Substitutions in a minibinder against a Thermovirga SprT-like protein

A tryptophan, the second of an adjacent pair in a helix, stands out in the site studied here on the SprT-like domain-containing protein from Thermovirga. The target chain may be a single domain of that protein, and the binder is a 76-residue minibinder.

Target sequence: MNGKKIKVTDSEKKWLELLATQWGVTVDFRPYLGADMFARITIPSDGMARVEILEAFSPEEYYAKWGNRDVPEDKLFEFLLLHEIAHLELEHHKKKVPFHTEDANWWFSFKEQKEKEADLWAKEKLCGP

Starting binder sequence: KKRKKKITYSRSNDRFNQLYARAIKIIEQGKDYVDFDDEDDYEYLYYVFKEYFGDFDVDFEEFVNALDEIVYNIED

Predicted structure:
Amino acid sequence: MNGKKIKVTDSEKKWLELLATQWGVTVDFRPYLGADMFARITIPSDGMARVEILEAFSPEEYYAKWGNRDVPEDKLFEFLLLHEIAHLELEHHKKKVPFHTEDANWWFSFKEQKEKEADLWAKEKLCGP
Amino acid sequence: KKRKKKITYSRSNDRFNQLYARAIKIIEQGKDYVDFDDEDDYEYLYYVFKEYFGDFDVDFEEFVNALDEIVYNIED
């Protein structure tokens, strides 16, 4: 029931690599990232941030887990890249909170707020002029 | 020995949310006497995590990524 998979094409890889460079990051398309992971960004203390994107997946599986059904299937790889870039551009790695060790739901809410911001930023870039 | 700091963002499932909840508890137990820049202290915390939550199958890289995200986001 996973539906049909899409796979990033060679021409799409090249275009997305250029887009990543415009934003000052590298991108790598991976056959595996971990359970239920479609993309991630690693922001080191020194050096260039790196985005990793799952090279093939079921759009319906993605939509079922994370929503964003307003993003068409043929733009999902671009959206995933822009979503991860958003973490860097919105400086999510610099946003701090008071320590809330007694409330794990606070940490989940804080993390989910950053993810929602990244979705919105990415959709604006995807749909903008 | 000192760790090179990094931050990794990934959207996670319920398993990873449960990892974060457990990692928060481990950080709370260790925050007063561990150096979060020291790899040996992270290895100690991983050992404690595995003793407390042995049925939760997580490797050291996943654990470190979760700890780094939480610790890096805490105010000084």
């Amino acid at each position: 029931m996973n539906g049909k998979k899409i796979k990033v094409t060679d021409s799409e890889k090249k275009w997305l690599e250029l887009l990543a460079t415009q934003w000052g990051v590298t991108v790598d398309f991976r056959p595996y990232l971990g359970a239920d992971m479609f993309a991630r960004i690693t922001i080191p203390s020194d050096g260039m941030a790196r985005v990793e994107i799952l090279e093939a997946f079921s759009p319906e599986e993605y939509y079922a887990k994370w929503g964003n059904r307003d993003v068409p299937e043929d733009k999902l790889f671009e959206f995933l890249l822009l979503h991860e870039i958003a973490h860097l551009e919105l400086e999510h790695h610099k946003k701090k909170v008071p320590f809330h060790t007694e409330d794990a739901n606070w940490w989940f809410s804080f993390k989910e707020q950053k993810e929602k911001e990244a979705d919105l930023w990415a959709k604006e870039k995807l749909c903008g002029p | 020995k000192k760790r090179k700091k990094k931050i990794t963002y990934s959207r996670s499932n319920d398993r990873f949310n449960q990892l974060y909840a457990r990692a928060i508890k481990i950080i709370e137990q260790g925050k007063d006497y561990v150096d979060f820049d020291d790899e040996d202290d992270y290895e100690y915390l991983y050992y404690v995590f595995k003793e407390y939550f042995g049925d939760f199958d997580v490797d050291f890289e996943e654990f470190v990524n979760a700890l780094d995200e939480i610790v890096y986001n805490i105010e000084d």

Every complex described here is a computed model, and every binding outcome is a prediction drawn from such models, with nothing measured. Each trial makes substitutions in the binder and compares the result with the current lead. That is initially the starting design, which has no reliable modeled placement on the target.

Trial 1 combines p.Tyr9Arg in the binder's first strand with p.Glu75Tyr in its C-terminal loop, and is expected to reduce affinity. A positive charge replaces one aromatic ring while another ring replaces an acid. Neither design docks convincingly, so contacts cannot explain the result, and the starting design stays.

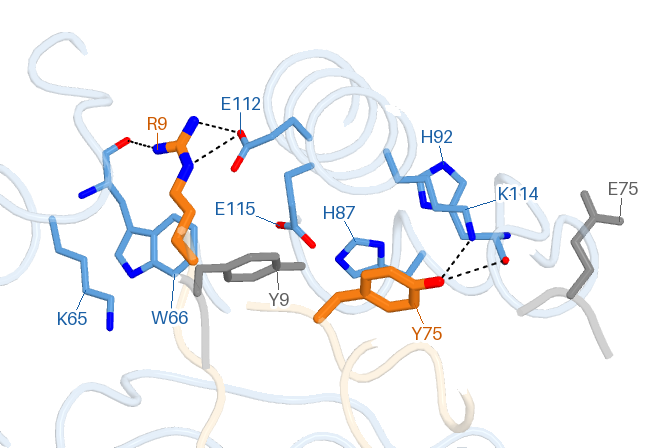
Binder p.Tyr9Arg and p.Glu75Tyr in superimposed designs, with target Trp66, His87, His92 and Glu115; old side chains are gray, new ones orange and target residues blue. Only one of the repeated predictions is pictured each time, with dashes for its possible hydrogen bonds; only those that persist from model to model count as bonds in the text.

In trial 2, p.Lys5Trp and p.Asn17Trp are together expected to reduce affinity. They put large aromatic groups at polar positions in the N-terminal loop and first helix. The added hydrophobic surface yields no defined binding mode, and the pair is discarded.

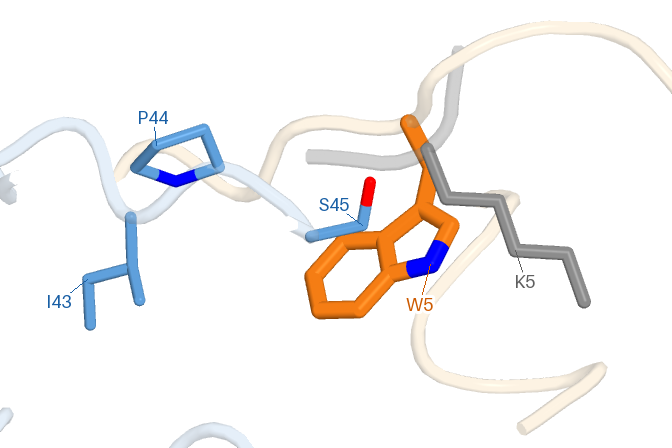
Binder p.Lys5Trp with target Ile43, Pro44 and Ser45.

Trial 3 pairs p.Tyr9Lys with p.Ile74Met, for an expected reduction in affinity. The strand gains a flexible cation, and the C-terminal loop trades a branched hydrophobic side chain for an unbranched one. The placement remains uncertain, and neither is kept.

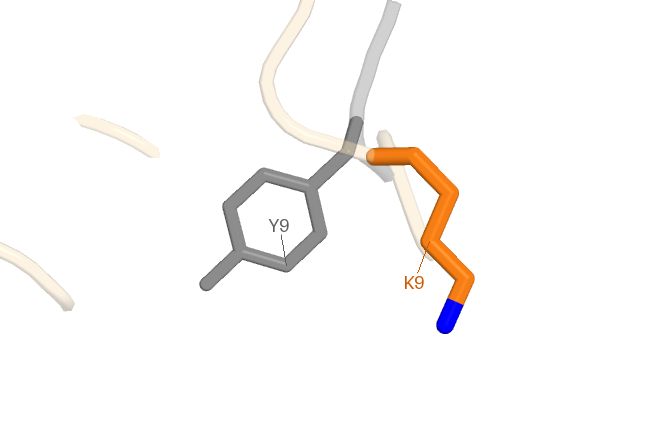
Binder p.Tyr9Lys in superimposed designs, with no target residue near enough to draw.

With p.Tyr9Val and p.Glu75Tyr in trial 4, affinity is expected to fall. Valine generally suits strands, but this variant also lacks a dependable interface and is dropped. It shares Tyr75 with trial 1, though neither trial separates that residue's effect from the change at position 9.

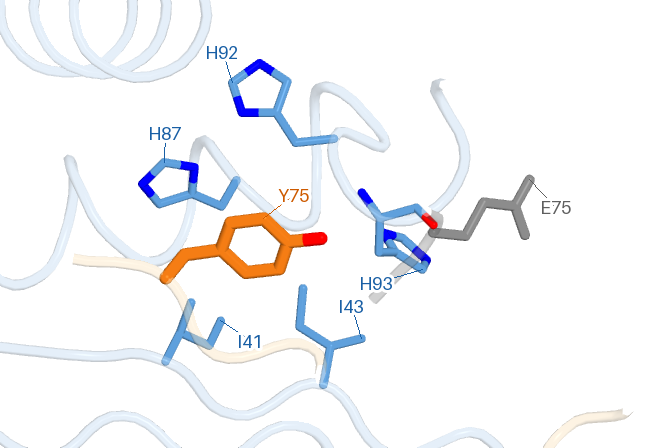
Binder p.Glu75Tyr in superimposed designs, with target Ile41, Ile43, His87, His92 and His93.

Trial 5 introduces p.Ile7Phe and p.Arg11Pro, which are expected to lower affinity. The first enlarges a strand side chain, while the second removes a charge and constrains the following loop. There are no trustworthy contacts to interpret, and the current lead is unchanged.

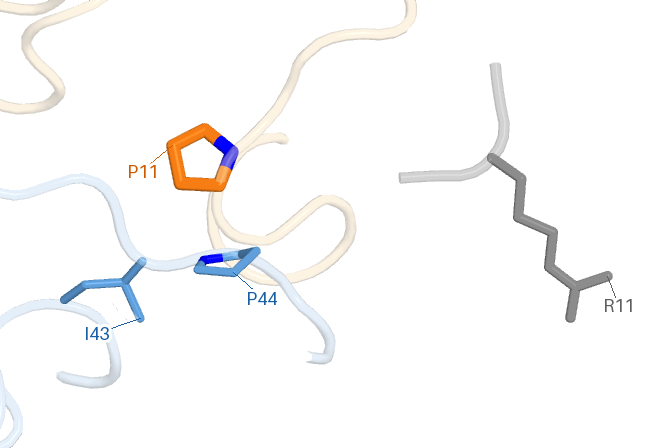
Binder p.Arg11Pro in superimposed designs, with target Ile43 and Pro44.

In trial 6, p.Glu69Asp and p.Asn73Tyr are expected to reduce affinity, although this result is less certain. Both lie in the binder's third helix, where an acid is shortened and a small amide becomes a ring. The docking stays unresolved, and the variant is set aside.

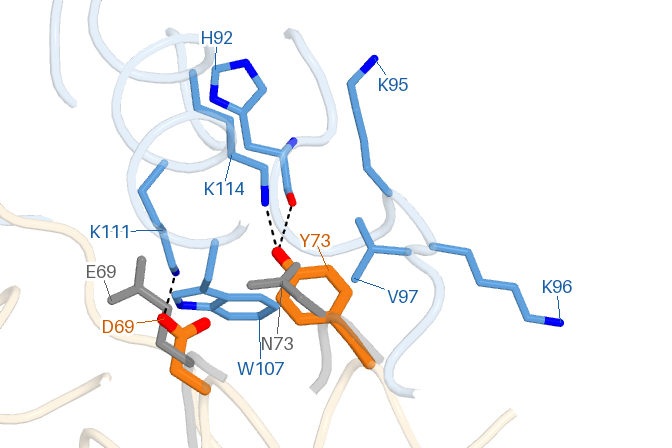
Binder p.Glu69Asp and p.Asn73Tyr with target His92, Val97, Trp107, Lys111 and Lys114.

For p.Tyr9Asn with p.Asn17Leu, in trial 7, the expectation is reduced affinity. The strand loses its aromatic ring and the first helix becomes more hydrophobic. With neither design settled on the target, the cause is unclear, and the starting design continues.

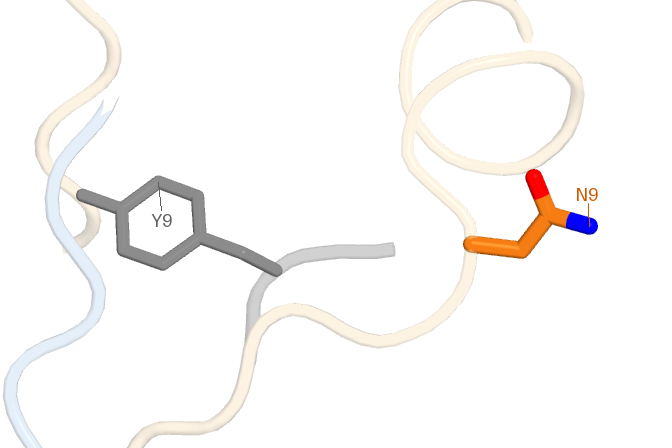
Binder p.Tyr9Asn in superimposed designs, with no target residue near enough to draw.

Trial 8 makes p.Asn73Trp and p.Ile74Trp, and affinity is expected to decline. Adjacent tryptophans add considerable bulk where the third helix ends. They could be hard to accommodate, but no credible complex is available to confirm this, and they are not retained.

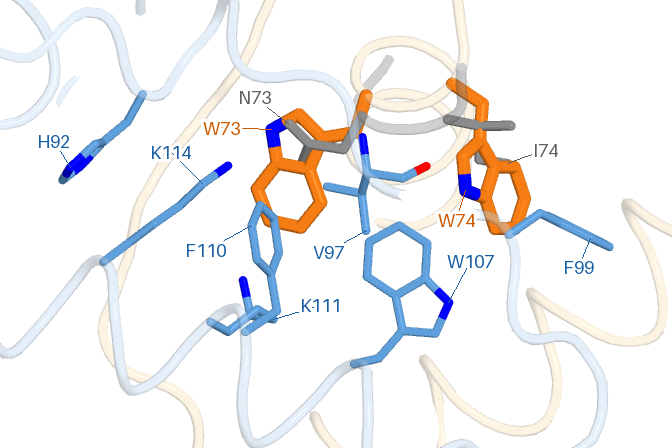
Binder p.Asn73Trp and p.Ile74Trp with target Val97, Phe99, Trp107 and Phe110.

Trial 9 tests p.Ile7Val alone, which is expected to enhance affinity greatly. The binder now takes up a well-defined position. Its Val7 forms backbone hydrogen bonding with Ile43 in a target strand and rests against target His93. Valine keeps isoleucine's strand-favoring branch with one carbon fewer, which may ease the fit, although the contacts do not fully explain so large an effect. This variant becomes the current lead.

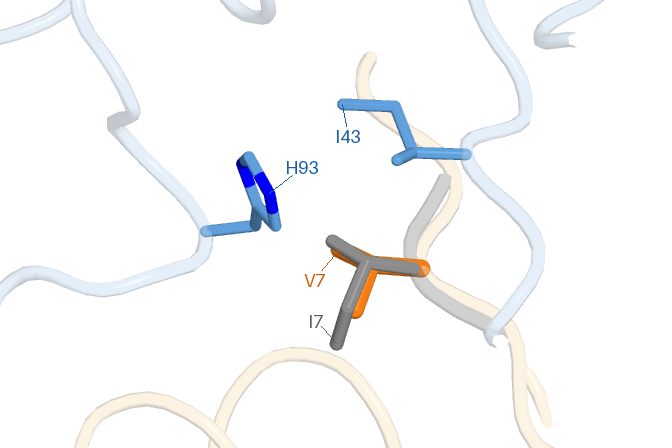
Binder p.Ile7Val with target Ile43 and His93.

In trial 10, p.Ile74Ser is expected to reduce affinity sharply. In the current lead, Ile74 of the C-terminal loop lies against target Phe99 and Trp106. With serine there, the model no longer places the binder reliably. A small hydroxyl side chain probably cannot cover this aromatic surface, and Ile74 is retained.

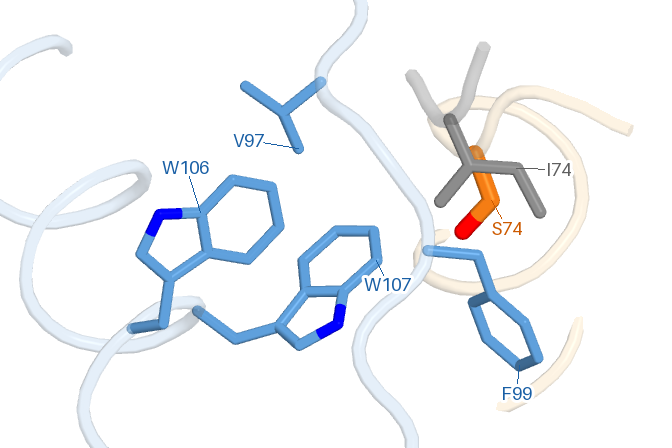
Binder p.Ile74Ser with target Val97, Phe99, Trp106 and Trp107.

The substitution in trial 11 is p.Tyr9Ile, and it is expected to reduce affinity. Binder Tyr9 contacts target Ile41, Ile43, His87, His92 and His93, and hydrogen bonds to the backbone of the last two. Isoleucine preserves the backbone pairing with Ile41 and the histidine packing, but gives up the other interactions.

Elsewhere, binder Ser10 gains a backbone hydrogen bond to target Lys111, and binder Arg11 a salt bridge with target Glu112. Binder Tyr20 loses its hydrogen bond to Lys111, while binder Ile24 and Ile74 part from target Trp106. The losses appear to outweigh the gains in this background, so Tyr9 stays.

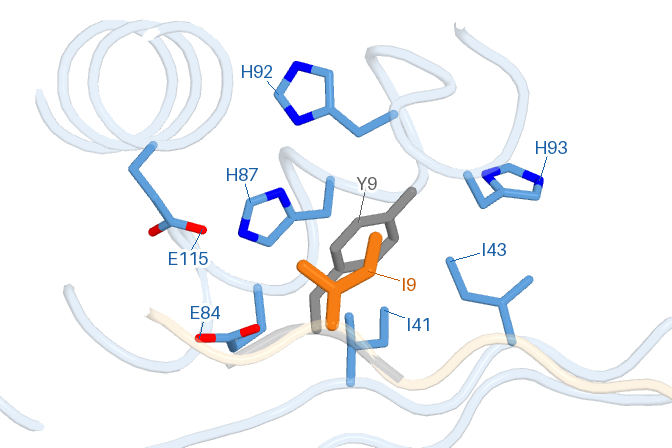
Binder p.Tyr9Ile with target Ile41, Ile43, His87, His92 and His93.

Trial 12 joins p.Tyr9Asp to p.Ile70Asn, with a large expected reduction in affinity. Tyr9 had lain among the target's isoleucines and histidines, and Ile70, in the third helix, against target Trp107. The variant has no dependable placement and is rejected. Short polar side chains plausibly suit neither surface, but their separate effects are unknown.

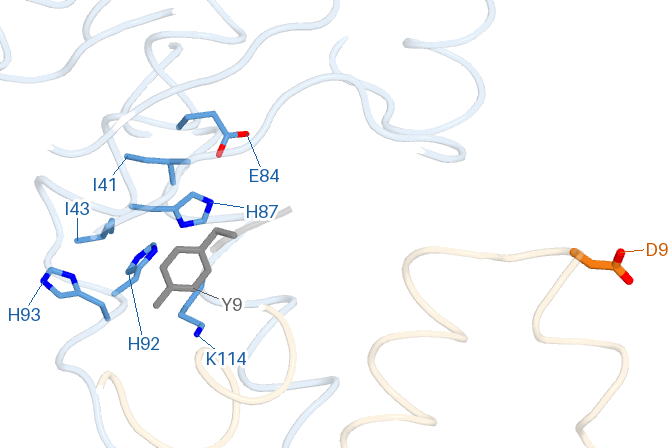
Binder p.Tyr9Asp in superimposed designs, with target Ile41, Ile43, His87, His92 and His93.

In trial 13, p.Glu28Ala and p.Asn73Ala are expected to enhance affinity substantially. Ala28, in the first helix, touches target Phe99 and Thr101 as the glutamate did. Ala73 keeps the backbone pairing with target Val97 and the contact with Trp107 and Phe110. It loses the asparagine's hydrogen bonds to target Lys114 and to the backbone of His92 and Lys95.

The gain therefore does not come from added contacts at these positions. Alanine favors helices and avoids the cost of stripping water from polar groups beside aromatic rings, which may account for it. Neither substitution can be credited alone, and both enter the current lead.

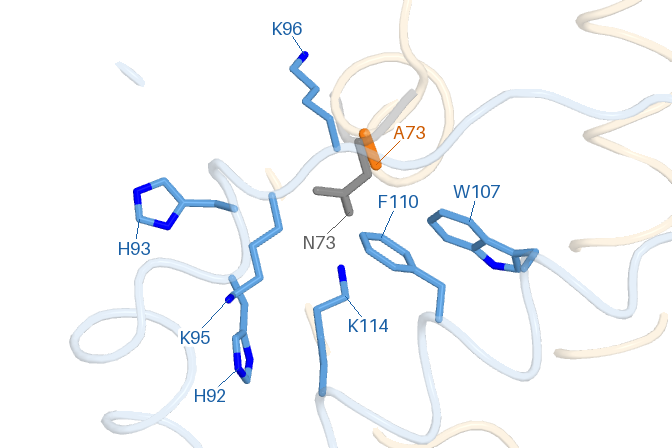
Binder p.Asn73Ala with target His92, Lys95, Trp107, Phe110 and Lys114.

Trial 14 applies p.Val7Ile and p.Ala21Asn, a combination expected to reduce affinity. Restored Ile7 keeps the backbone pairing with target Ile43 and touches His93, a contact Val7 lacks in the current lead. Isoleucine is thus compatible with docking in this background. Position 21, in the first helix, only grazes target Ala104 and Phe108 as either residue.

Binder Lys4 gains a salt bridge with target Asp46, and binder Glu75 meets target Lys96. Binder Tyr20 gains contact with target Phe108 but loses its hydrogen bond to Lys111. That loss, the extra bulk at position 7 or asparagine's poorer helix preference could be responsible. The pair is discarded.

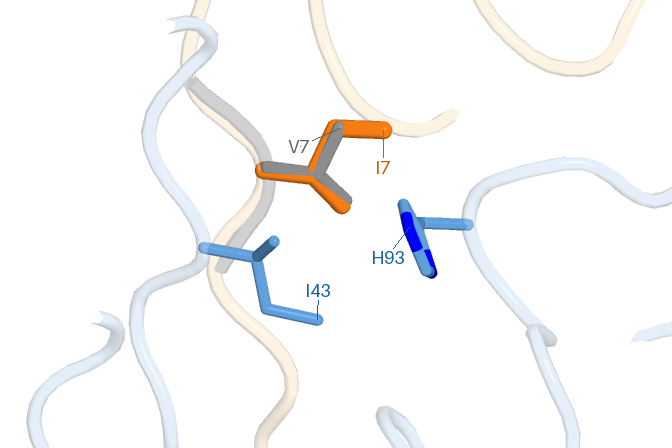
Binder p.Val7Ile with target Ile43 and His93.

With p.Tyr52Lys in trial 15, affinity is expected to stay about the same. This position in the second helix makes no consistent contact with the target as either residue, which probably explains why a ring can be exchanged for a charge. The current lead keeps Tyr52.

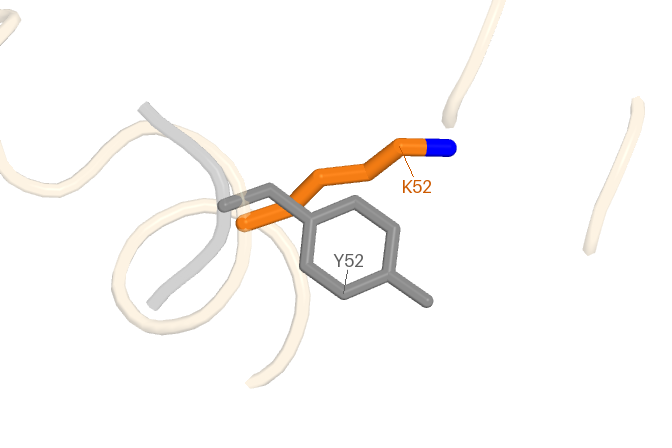
Binder p.Tyr52Lys, with no target residue near enough to draw.

Trial 16 examines p.Ile74Met, which is expected to leave affinity essentially unchanged. Methionine still lies against target Phe99 but no longer meets Trp106, while binder Ile70 gains contact with Phe99. Taken with the serine result, this suggests that hydrophobic coverage matters more here than exact shape. The substitution is not adopted.

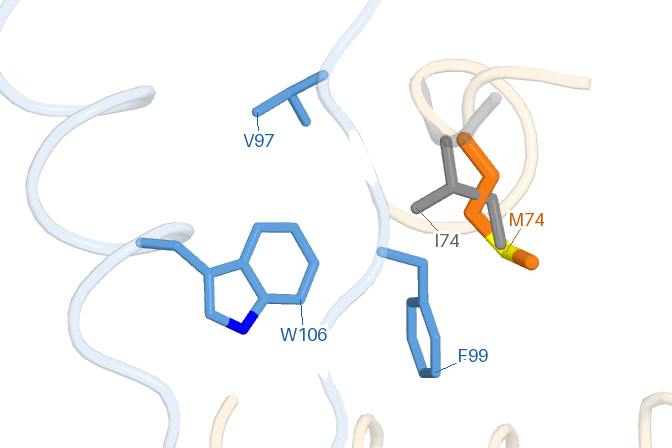
Binder p.Ile74Met with target Val97, Phe99 and Trp106.

In trial 17, p.Ile27Glu and p.Glu69Asp are expected to reduce affinity severely. Ile27, in the first helix, had covered target Phe99, while Glu69 had lain along target Trp107 and formed a salt bridge with Lys111. The variant loses its defined placement and is dropped. A charge beside Phe99 may be costly, and the shorter acid may not reach Lys111. Asp69 also appeared in trial 6, but is never tested alone.

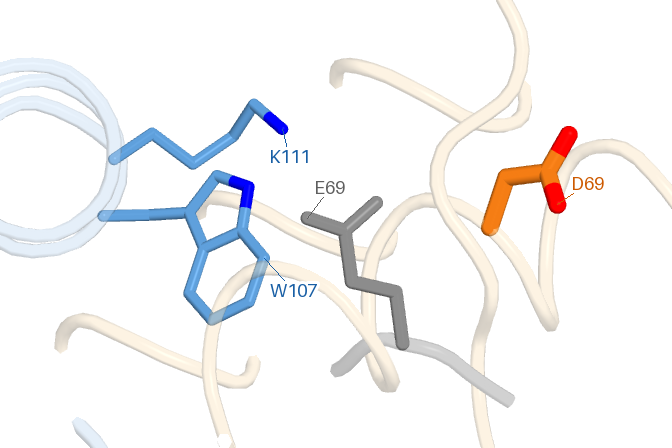
Binder p.Glu69Asp in superimposed designs, with target Trp107 and Lys111.

Trial 18 combines p.Tyr9Ile with p.Tyr33Lys, and affinity is expected to rise. As in trial 11, Ile9 keeps the backbone pairing with target Ile41 and contact with His87, His92 and His93, while shedding the tyrosine's other interactions. Loop position 33 has no persistent target contact before or after, and binder Glu75 gains contact with target Lys96.

This time the Tyr20 hydrogen bond and the Trp106 contacts survive. The contrast with trial 11 could reflect Lys33, the alanines acquired since then, or both, and the local contacts do not settle it. Both substitutions pass into the current lead.

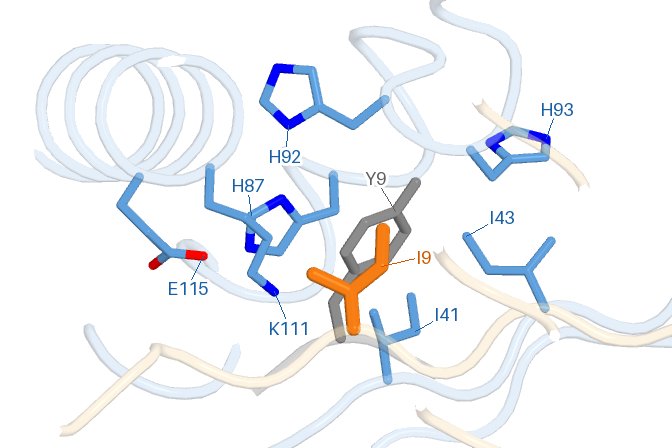
Binder p.Tyr9Ile with target Ile41, Ile43, His87, His92 and His93.

For p.Tyr20Asp with p.Gln29Glu, in trial 19, little change in affinity is expected. Both lie in the first helix. Tyr20 contacts target Trp107 and Lys111 and hydrogen bonds to the lysine. Asp20 still touches Trp107, adds a hydrogen bond to it and forms a salt bridge with Lys111. Position 29 has no stable target contact in either design.

Binder Ser12 gains a hydrogen bond to Lys111 as binder Ser10 loses its backbone bond to that residue. The new polar interactions may roughly offset the lost ring, and the current lead stands.

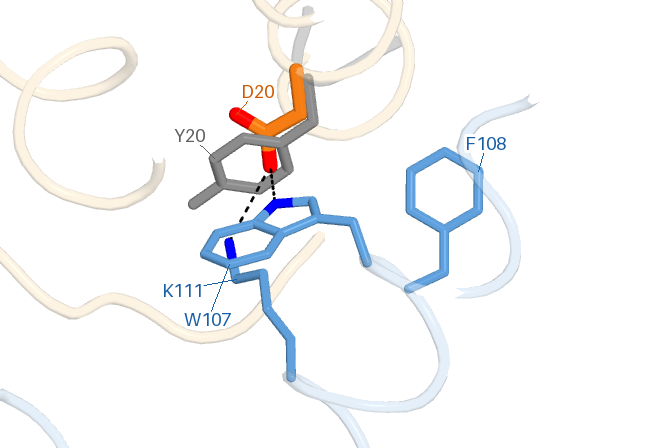
Binder p.Tyr20Asp with target Trp107, Phe108 and Lys111.

The best design overall comes from trial 18 and carries p.Ile7Val, p.Tyr9Ile, p.Glu28Ala, p.Tyr33Lys and p.Asn73Ala. Its interface is modeled with confidence, and its predicted affinity is far higher than that of the starting design.

Final binder sequence: KKRKKKVTISRSNDRFNQLYARAIKIIAQGKDKVDFDDEDDYEYLYYVFKEYFGDFDVDFEEFVNALDEIVYAIED

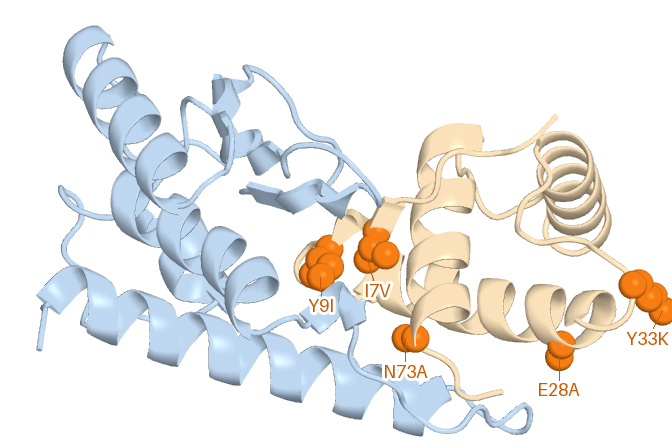
The whole final complex, with the target pale blue, the binder pale orange and side chains that differ from the start as orange spheres.

Against this target, the predictions favor a binder strand that pairs with target Ile41 and Ile43, extended by backbone bonding from binder Lys5 to target Ser45. Valine is the preferred residue at binder position 7. Position 9 needs to cover target His87, His92 and His93, which tyrosine or isoleucine can do, with the preference depending on the rest of the binder.

The predictions also favor nonpolar coverage of target Phe99, Trp106, Trp107 and Phe110, supplied by binder Ile24, Ile27, Ile70 and Ile74 together with small alanines at 28 and 73. Methionine is tolerated at 74. The backbones of binder Ala73 and Glu75 pair with target Val97. Charged partners complete the modeled interface, with binder Arg11 meeting target Glu115 and Asp119, and binder Glu69 meeting target Lys111. Binder position 20 can engage that lysine as either tyrosine or aspartate.

The clearest thing to avoid is a small polar residue at binder position 74. On the weaker evidence of paired substitutions, the predictions also disfavor polar or charged replacements at 9, 27 and 70, a shortened acid at 69 and large aromatic side chains at 73.